Client: Which surface of the target does this antibody Fv cover? The target is the Arm DNA-binding domain-containing protein from Sphingomonadaceae, possibly just one domain of it.

Target sequence: MPSDRPGLAGKTTILTYIQINAAKPREKAWTLSDSQSLYLVIQPNGSKLWRFNYRFLDKQKKLHLGGWPTISLAEARARRDEAKKKIANGIDPALDKKRARIAANGLPAMIGPVS

Starting binder: VH: EVQLVQSGAEVKKPGASVKVSCKASGYTFKYYEMYWVRQAPGQGLEWIGEIYPYDGKTNFNEKFKSRATLTVDTSTSTAYLELSSLRSEDTAVYYCARFDEGIYWGQGTLVTVSS VL: DIQMTQSPSSLSASVGDRVTITCKASQNINNALAWFQQKPGKAPKGLIYSASTLQSGVPSRFSGSGSGTDFTLTISSLQPEDFATYYCQQLLNTPYTFGQGTKVEIK

Computed backbone of the complex, before any changes:
């Protein structure tokens, strides 16, 4: 079954800043892929959210890297690269992000079940 | 400040190859695509192709795909265009450019192909 | 391929005039359009990207508008340094094509 891609993508695996700005919301959420499992989710309300797909301990996981345009394409690529380094060192970047968020909010640090 | 500095002018005979360099500074080289464009004397602009330095992935204008090679050296922040089987109609100024998060052009490299 | 057609191909204007250049795409490109200025013997200089976003360091007399297929570059008060050729380029789909150019000459 052929994939029905939106009319924006002449190339489907590398994004440009201008292509992201040109992306319009649709009835359902849809995505634009960059390289190395980074992608942008375009929500029906028009928000554009960076995500990174990865595997950790045999589980498929998604990491939220922030929203466009506050997080630029280059920043999203950098955050994906940082997450990849954590995975290579045996650290789940999703767990590390939760600890950093809890500490920044002034709550007692609550390490995940296995930490 | 973003800067793109290209190698000097070249004179070539038909059938030869040329390799133009483009050294980038003022930004994180690996996270921005590098575009190559040419302009024949007295003519308009023509997109040749692009390379994403992070993974070396390329896209080409079909016109150049069989003769053009795009490479990068991320350790020196330098992009390269090699054009083979040169013809007289390849005489042009060759530019590197970055079009993401602003528009930046190299100073251009004149390549003259004459018998 | 998406064809980009500029008009006019050339124009003559006086310092202080309002100058309007148009660019038409052969199909919908949303706002994926850039404008460039080029003076003889020089590299192009970016003016506007994403149809209407002014490049840093470009004077505010330059503005861009349009979406879809019809785009306009406006110079609100032409200055002597604005004597140049102007190009549009679509950046939605490869190959990333340019307009033929519009030469702006000072009367």
């Amino acid at each position: 079954m052929p994939s029905d891609r939106p009319g924006l993508a002449g190339k489907t695996t590398i994004l440009t800043y201008i292509q992201i700005n040109a992306a319009k919301p649709r009835e359902k959420a849809w995505t634009l892929s960059d390289s190395q499992s980074l992608y942008l989710v375009i929500q029906p309300n028009g928000s554009k959210l960076w995500r990174f797909n990865y595997r950790f301990l045999d589980k498929q996981k998604k990491l939220h890297l922030g929203g466009w345009p506050t997080i630029s394409l280059a920043e999203a690529r950098a955050r994906r690269d940082e997450a990849k380094k954590k995975i290579a060192n045996g650290i789940d970047p999703a767990l590390d992000k939760k600890r950093a968020r809890i500490a920044a909010n002034g709550l007692p640090a609550m390490i995940g079940p296995v930490s | 400040e973003v800067q793109l500095v290209q190698s000097g002018a070249e004179v070539k005979k038909p059938g030869a190859s040329v390799k133009v360099s483009c050294k980038a500074s003022g930004y994180t080289f690996k996270y921005y695509e590098m575009y190559w464009v040419r302009q024949a004397p007295g003519q308009g602009l023509e997109w040749i192709g692009e390379i994403y330095p992070y993974d070396g992935k390329t896209n080409f204008n079909e016109k150049f795909k069989s003769r053009a090679t795009l490479t990068v050296d991320t350790s020196t922040s330098t992009a390269y265009l090699e054009l083979s089987s040169l013809r007289s109609e390849d005489t042009a100024v060759y530019y590197c450019a970055r079009f993401d998060e602003g528009i930046y052009w190299g100073q251009g490299t004149l390549v003259t192909v004459s018998s | 391929d998406i064809q980009m057609t500029q008009s006019p191909s050339s124009l003559s204007a006086s310092v202080g005039d309002r100058v309007t250049i148009t660019c038409k795409a052969s199909q919908n490109i949303n706002n994926a359009l850039a404008w460039f200025q080029q003076k003889p013997g020089k590299a192009p200089k970016g003016l506007i990207y994403s149809a209407s976003t002014l490049q840093s360091g470009v004077p505010s007399r330059f503005s861009g508008s349009g979406s879809g297929t019809d785009f306009t570059l406006t110079i609100s008060s032409l200055q002597p340094e604005d004597f140049a050729t102007y190009y549009c380029q679509q950046l939605l789909n490869t190959p990333y094509t340019f307009g033929q150019g519009t030469k702006v000459e000072i009367k």

Consultant: It spans two helices and the nearby loops. VL and CDR-H3 lie over the helix running from Tyr17 to Ala22, while CDR-H1 and CDR-H2 face Ile14, Ser35, Gln36 and the helix bearing Ala74, Arg77 and Asp81. Binder residues are marked VH or VL and numbered sequentially along each chain; unmarked residues are the target's. Every structure and binding outcome here is computed, not measured.

Client: What does VH K57Q do?

Consultant: The variant is predicted to bind far more weakly than the parent sequence, meaning the best design so far. VH Lys57, in CDR-H2, only grazes Thr13, yet with glutamine the model finds no convincing complex. The positive charge may matter, but so faint a contact does not explain the loss.

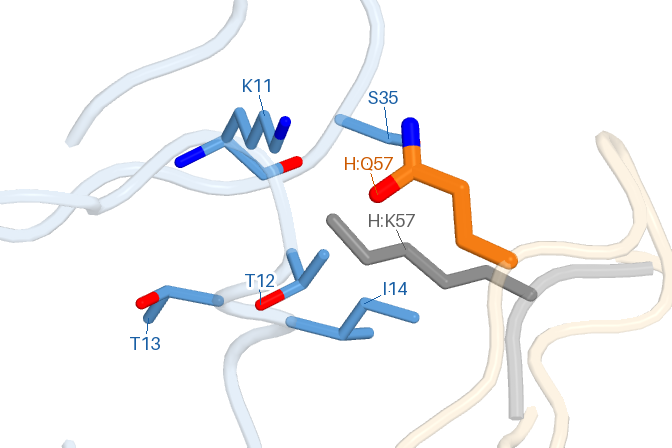
VH K57Q near target Thr12, Thr13, Ile14 and Ser35, with the old side chain gray, the new one orange and target residues blue. The close-ups each come from a single predicted structure, whose polar contacts are dashed; a bond that most other predictions lack is treated as absent in the text.

Client: How about VL S50R?

Consultant: Predicted binding is much weaker. VL Ser50 in CDR-L2 hydrogen-bonds to Asn21, and the arginine variant has no reliable placement on the target. A long, charged side chain probably cannot fit where a small hydroxyl meets the helix.

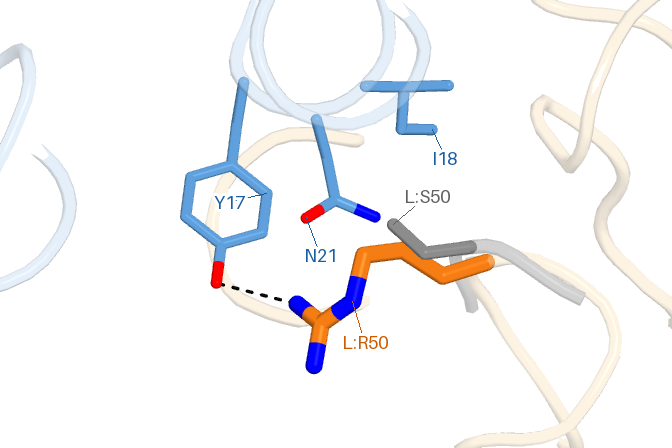
VL S50R beside target Tyr17, Ile18 and Asn21.

Client: And VL Y49L?

Consultant: This variant is predicted to bind far more tightly, and it becomes the parent sequence. The framework residue VL Tyr49 rests against Tyr17, whereas leucine reaches both Tyr17 and Ile18, suggesting that a branched aliphatic group fits this hydrophobic patch better. Elsewhere, VH Glu50 meets Ile14, VH Lys57 meets Ser35, and VH Tyr52 hydrogen-bonds to Arg80, although VH Asp100 loses its bond to the Tyr17 backbone.

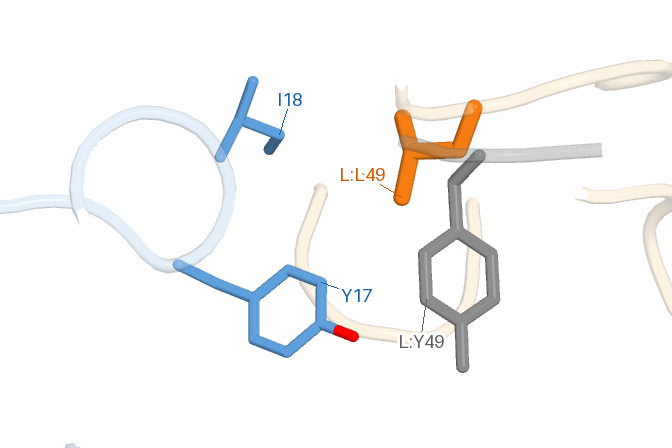
VL Y49L with target Tyr17 and Ile18.

Client: What happens with VL N93E?

Consultant: It is predicted to bind more tightly and is carried forward alongside VL Y49L. VL Asn93 in CDR-L3 brushes Gly7, Leu8 and Ala9, while glutamate makes no lasting contact, and VL Leu92 lets go of Leu8. The gains lie in VH, where VH Lys57 settles against Thr12 and both VH Thr58 and VH Asn59 hydrogen-bond to it. The benefit may therefore be indirect, through a rearrangement of the target's N-terminal loop.

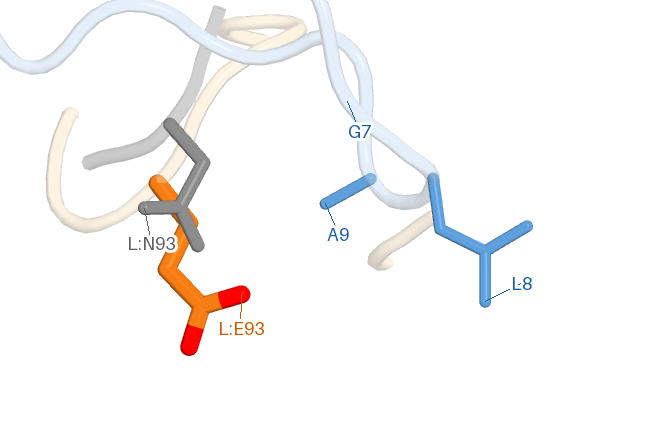
VL N93E near target Gly7, Leu8 and Ala9.

Client: What is the prediction for VH Y52V?

Consultant: Binding is essentially unchanged, so the parent sequence stays. VH Tyr52 in CDR-H2 lies against Ile14, Ser35 and Arg77 and hydrogen-bonds to Arg77. Valine keeps only Ile14, which suggests that this nonpolar contact is enough and the ring and hydroxyl are dispensable.

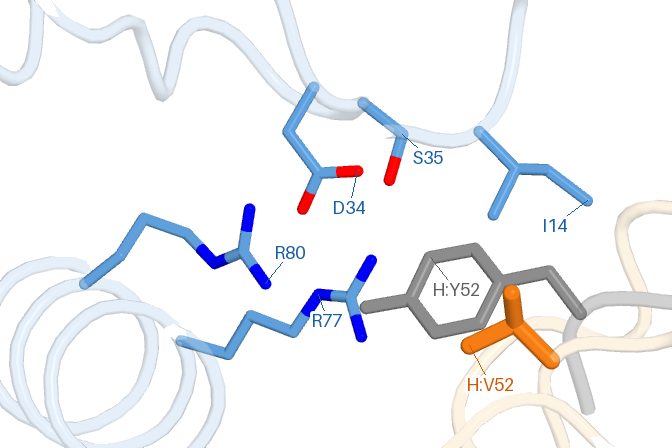
VH Y52V among target Ile14, Asp34, Ser35, Arg77 and Arg80.

Client: Where does VL L91Y come out?

Consultant: It is predicted to bind much more weakly. VL Leu91 in CDR-L3 nestles against Ile18, and tyrosine leaves the model without a trustworthy pose. The spot seems to need a nonpolar side chain of about leucine's size and shape.

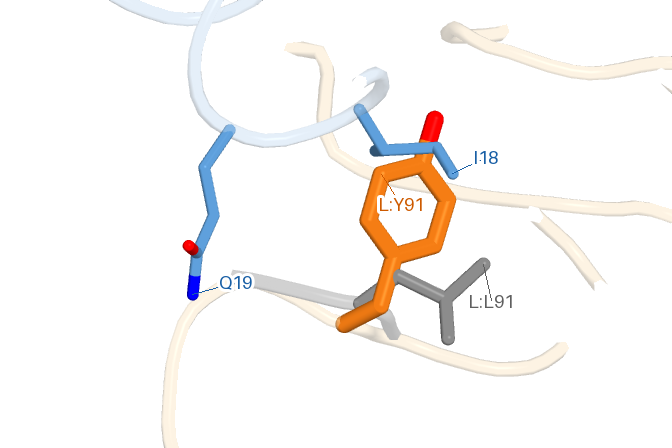
VL L91Y, laid onto the parent sequence's pose, with target Ile18 and Gln19.

Client: And its neighbor, with VL L92I?

Consultant: Predicted binding holds level, and the substitution is not kept. VL Leu92 hydrogen-bonds to Gln19 through its backbone, which isoleucine does equally well. Isoleucine adds contact with Pro6 and Leu8, but the VH Thr58 bond to Thr12 disappears, and these changes may offset each other.

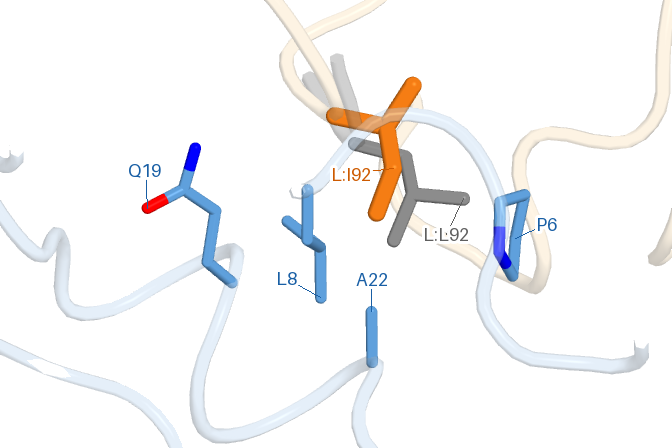
VL L92I with target Pro6, Leu8, Gln19 and Ala22.

Client: What about VH K30N?

Consultant: The variant is predicted to bind about as tightly as the parent sequence, which stands. VH Lys30 in CDR-H1 forms a salt bridge with Asp81. Asparagine has no stable partner on the target, and the VH Thr58 bond to Thr12 also goes. The salt bridge appears to be worth little, as is common for ion pairs exposed to water.

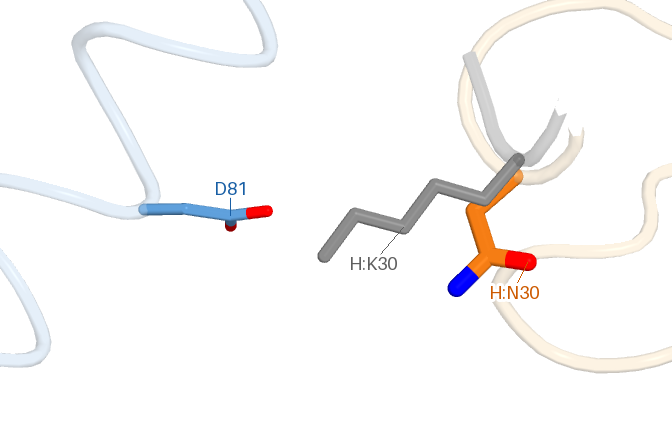
VH K30N and target Asp81.

Client: How does VH E33Y fare?

Consultant: Far weaker binding is predicted. VH Glu33 in CDR-H1 touches Thr16 and forms a salt bridge with Arg77. With tyrosine, the binder docks differently and the ring ends up against Lys24 and Pro25. Losing the charge pair, adding bulk, or both probably undermines the original arrangement.

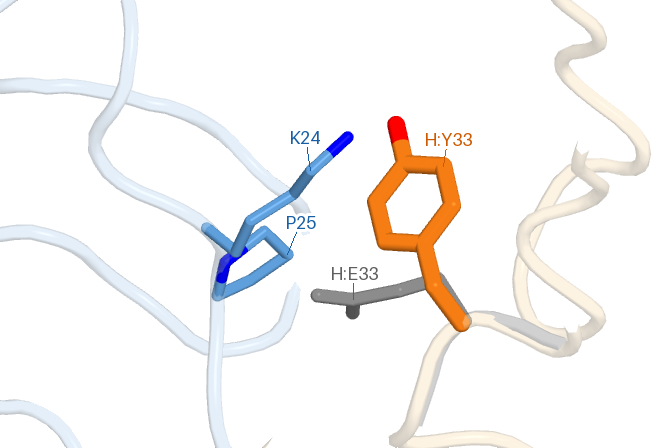
VH E33Y with target Lys24 and Pro25, the old binder laid onto the new pose.

Client: What does VL L49G give?

Consultant: This one is predicted to bind far more weakly. VL Leu49 covers Ile18 in the parent sequence, and with glycine no dependable complex emerges. Taken with the tyrosine result, this suggests that the position needs hydrophobic bulk, with leucine fitting best of those tried.

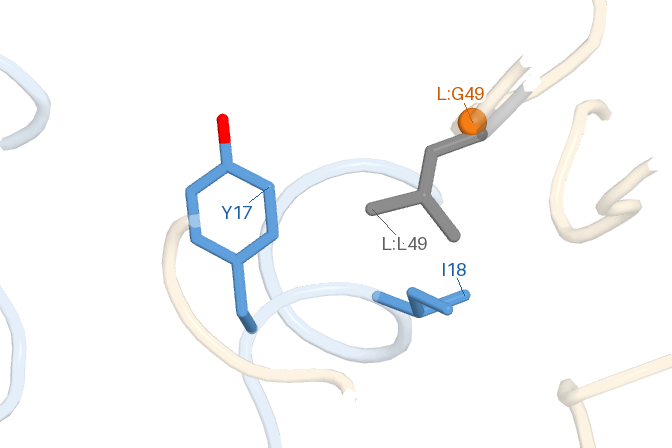
VL L49G beside target Tyr17 and Ile18.

Client: And VH E101F?

Consultant: Predicted binding weakens sharply. VH Glu101 in CDR-H3 lies against Tyr17. Phenylalanine keeps that contact and also touches Ser72, while VH Asn59 loses its hydrogen bond to the Thr12 backbone. These contacts hardly account for so large a drop, though the site may prefer an acidic or more flexible side chain.

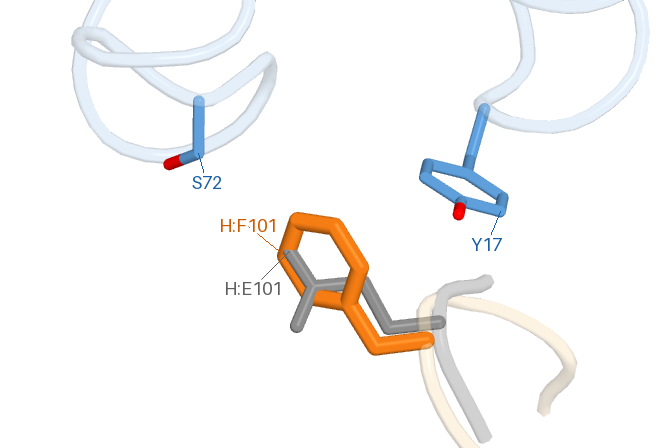
VH E101F with target Tyr17 and Ser72.

Client: What comes of VH D55M?

Consultant: No real change in binding is predicted, so aspartate stays. VH Asp55 in CDR-H2 hydrogen-bonds to Ser35, whereas methionine leans on Gln36. VH Tyr54 loses Gln36, VH Lys57 loses Thr12, and the VH Lys30 salt bridge goes. This part of the interface seems able to trade contacts at little cost.

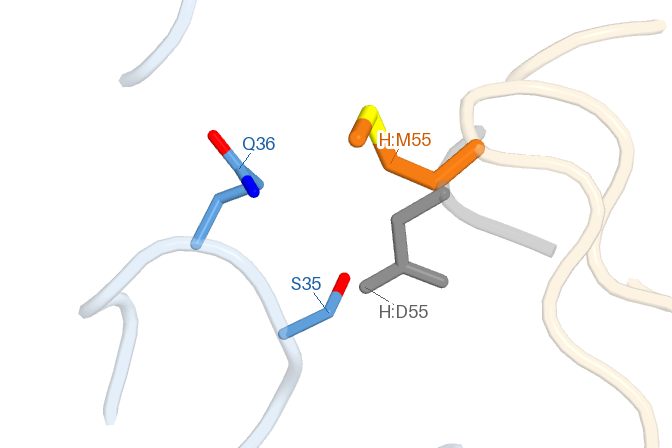
VH D55M near target Ser35 and Gln36.

Client: How about VH Y32F?

Consultant: The two versions are predicted to bind about equally, and the parent sequence is retained. At this CDR-H1 position either ring sits against Ala74, so the hydroxyl appears unnecessary. VH Asn59 stops leaning on Thr12, with no evident penalty.

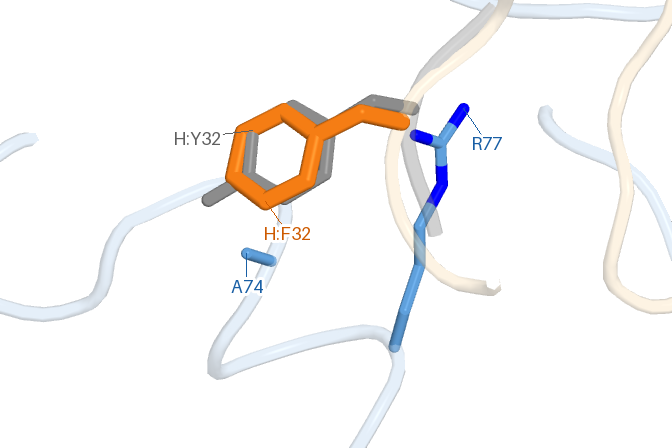
VH Y32F with target Ala74 and Arg77.

Client: What is the outcome of VL L91Q?

Consultant: The variant is predicted to bind much more weakly. The contact between VL Leu91 and Ile18 gives way to a complex that the model cannot place with confidence. Glutamine is close to leucine in size but polar, and tyrosine is larger and carries a hydroxyl, so both results point to a need for a snug, nonpolar partner for Ile18.

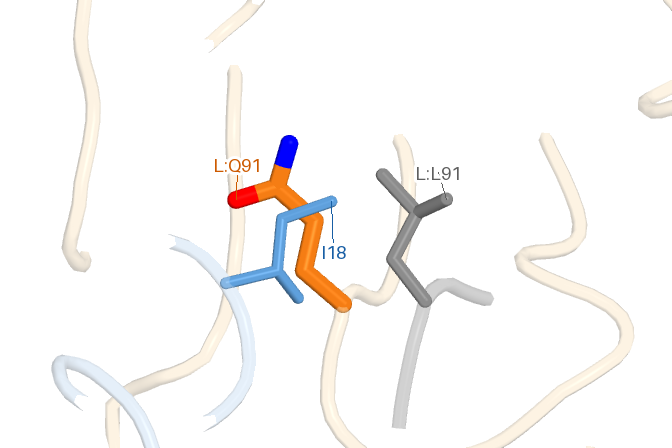
VL L91Q next to target Ile18.

Client: And VH Y52D?

Consultant: Here the prediction is far weaker binding. Aspartate still touches Ile14 but gives up the tyrosine's contacts with Ser35 and Arg77, and VH Lys57 comes away from Thr12. Valine also gives up Ser35 and Arg77 without harm, so the likelier cause is the negative charge, placed close to Asp34 and against nonpolar Ile14.

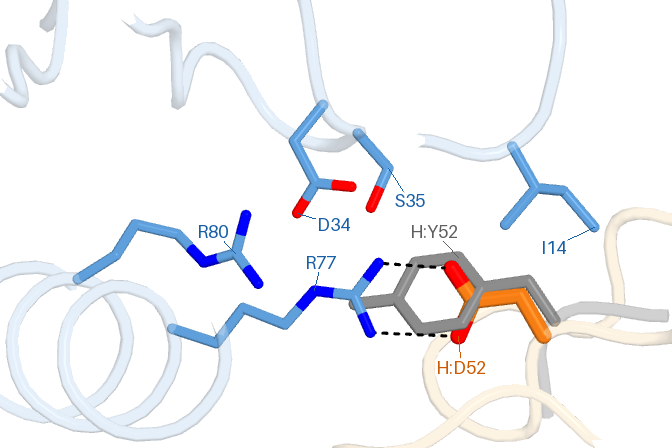
VH Y52D among target Ile14, Asp34, Ser35, Arg77 and Arg80.

Client: What does VH Y54R do?

Consultant: It is predicted to bind more tightly and becomes the new parent sequence. VH Tyr54 in CDR-H2 contacts Gln36, Arg80 and Asp81, with a hydrogen bond to Asp81. Arginine keeps Gln36 and forms a salt bridge with Asp81, while VH Lys30 loses its own. The new pairing seems to outweigh both that loss and the nearby positive charge of Arg80.

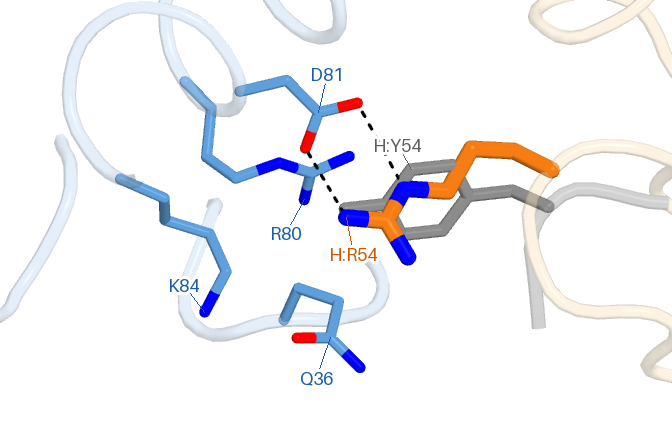
VH Y54R with target Gln36, Arg80, Asp81 and Lys84.

Client: And VL A32L?

Consultant: Predicted binding falls steeply. VL Ala32 in CDR-L1 only just reaches Ile18 and Ala22, and the leucine variant yields no credible pose. What looks like room to fill is probably too narrow for a larger side chain.

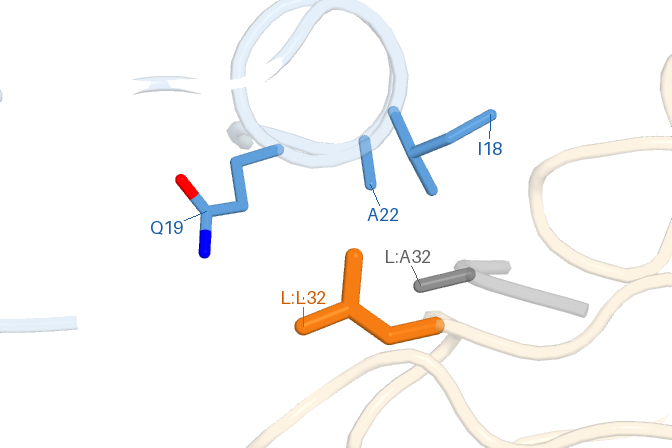
VL A32L near target Ile18, Gln19 and Ala22.

Client: Which design comes out best overall?

Consultant: The one combining VL Y49L/N93E with VH Y54R. It is predicted to bind far more tightly than the starting design, and its interface is modelled with confidence.

Final binder: VH: EVQLVQSGAEVKKPGASVKVSCKASGYTFKYYEMYWVRQAPGQGLEWIGEIYPRDGKTNFNEKFKSRATLTVDTSTSTAYLELSSLRSEDTAVYYCARFDEGIYWGQGTLVTVSS VL: DIQMTQSPSSLSASVGDRVTITCKASQNINNALAWFQQKPGKAPKGLILSASTLQSGVPSRFSGSGSGTDFTLTISSLQPEDFATYYCQQLLETPYTFGQGTKVEIK

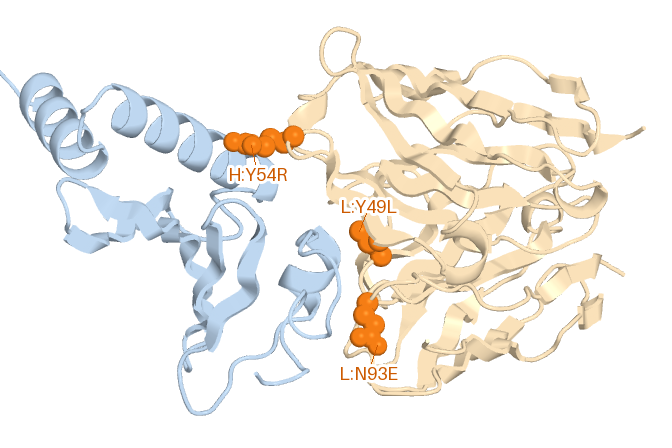
The whole final complex, with the target pale blue, the binder pale orange and the side chains that differ from the start as orange spheres.

Client: So what does this target want from a binder?

Consultant: On the VL side, the predictions favor leucines at VL 49 and VL 91 to cover the hydrophobic patch of Tyr17 and Ile18, flanked by small residues, VL Ser50 and VL Ala32. Glutamate is preferred to asparagine at VL 93, apparently for indirect reasons.

On the VH side, they favor VH Glu33 paired with Arg77, VH Arg54 paired with Asp81, and an uncharged residue such as tyrosine or valine at VH 52 against Ile14. VH Lys57 and VH Glu101 are worth keeping, though their contacts do not fully explain why. VH Tyr31 also lies along the Ala74 to Asp81 helix, but no variant tests it. VH 30, VH 32, VH 55 and VL 92 tolerate the substitutions tried.

The predictions argue against crowding the Tyr17 helix with bulky side chains, leaving Ile18 uncovered or facing a polar group, swapping the VH 33 or VH 101 glutamate for an aromatic ring, and placing a negative charge at VH 52, next to Asp34.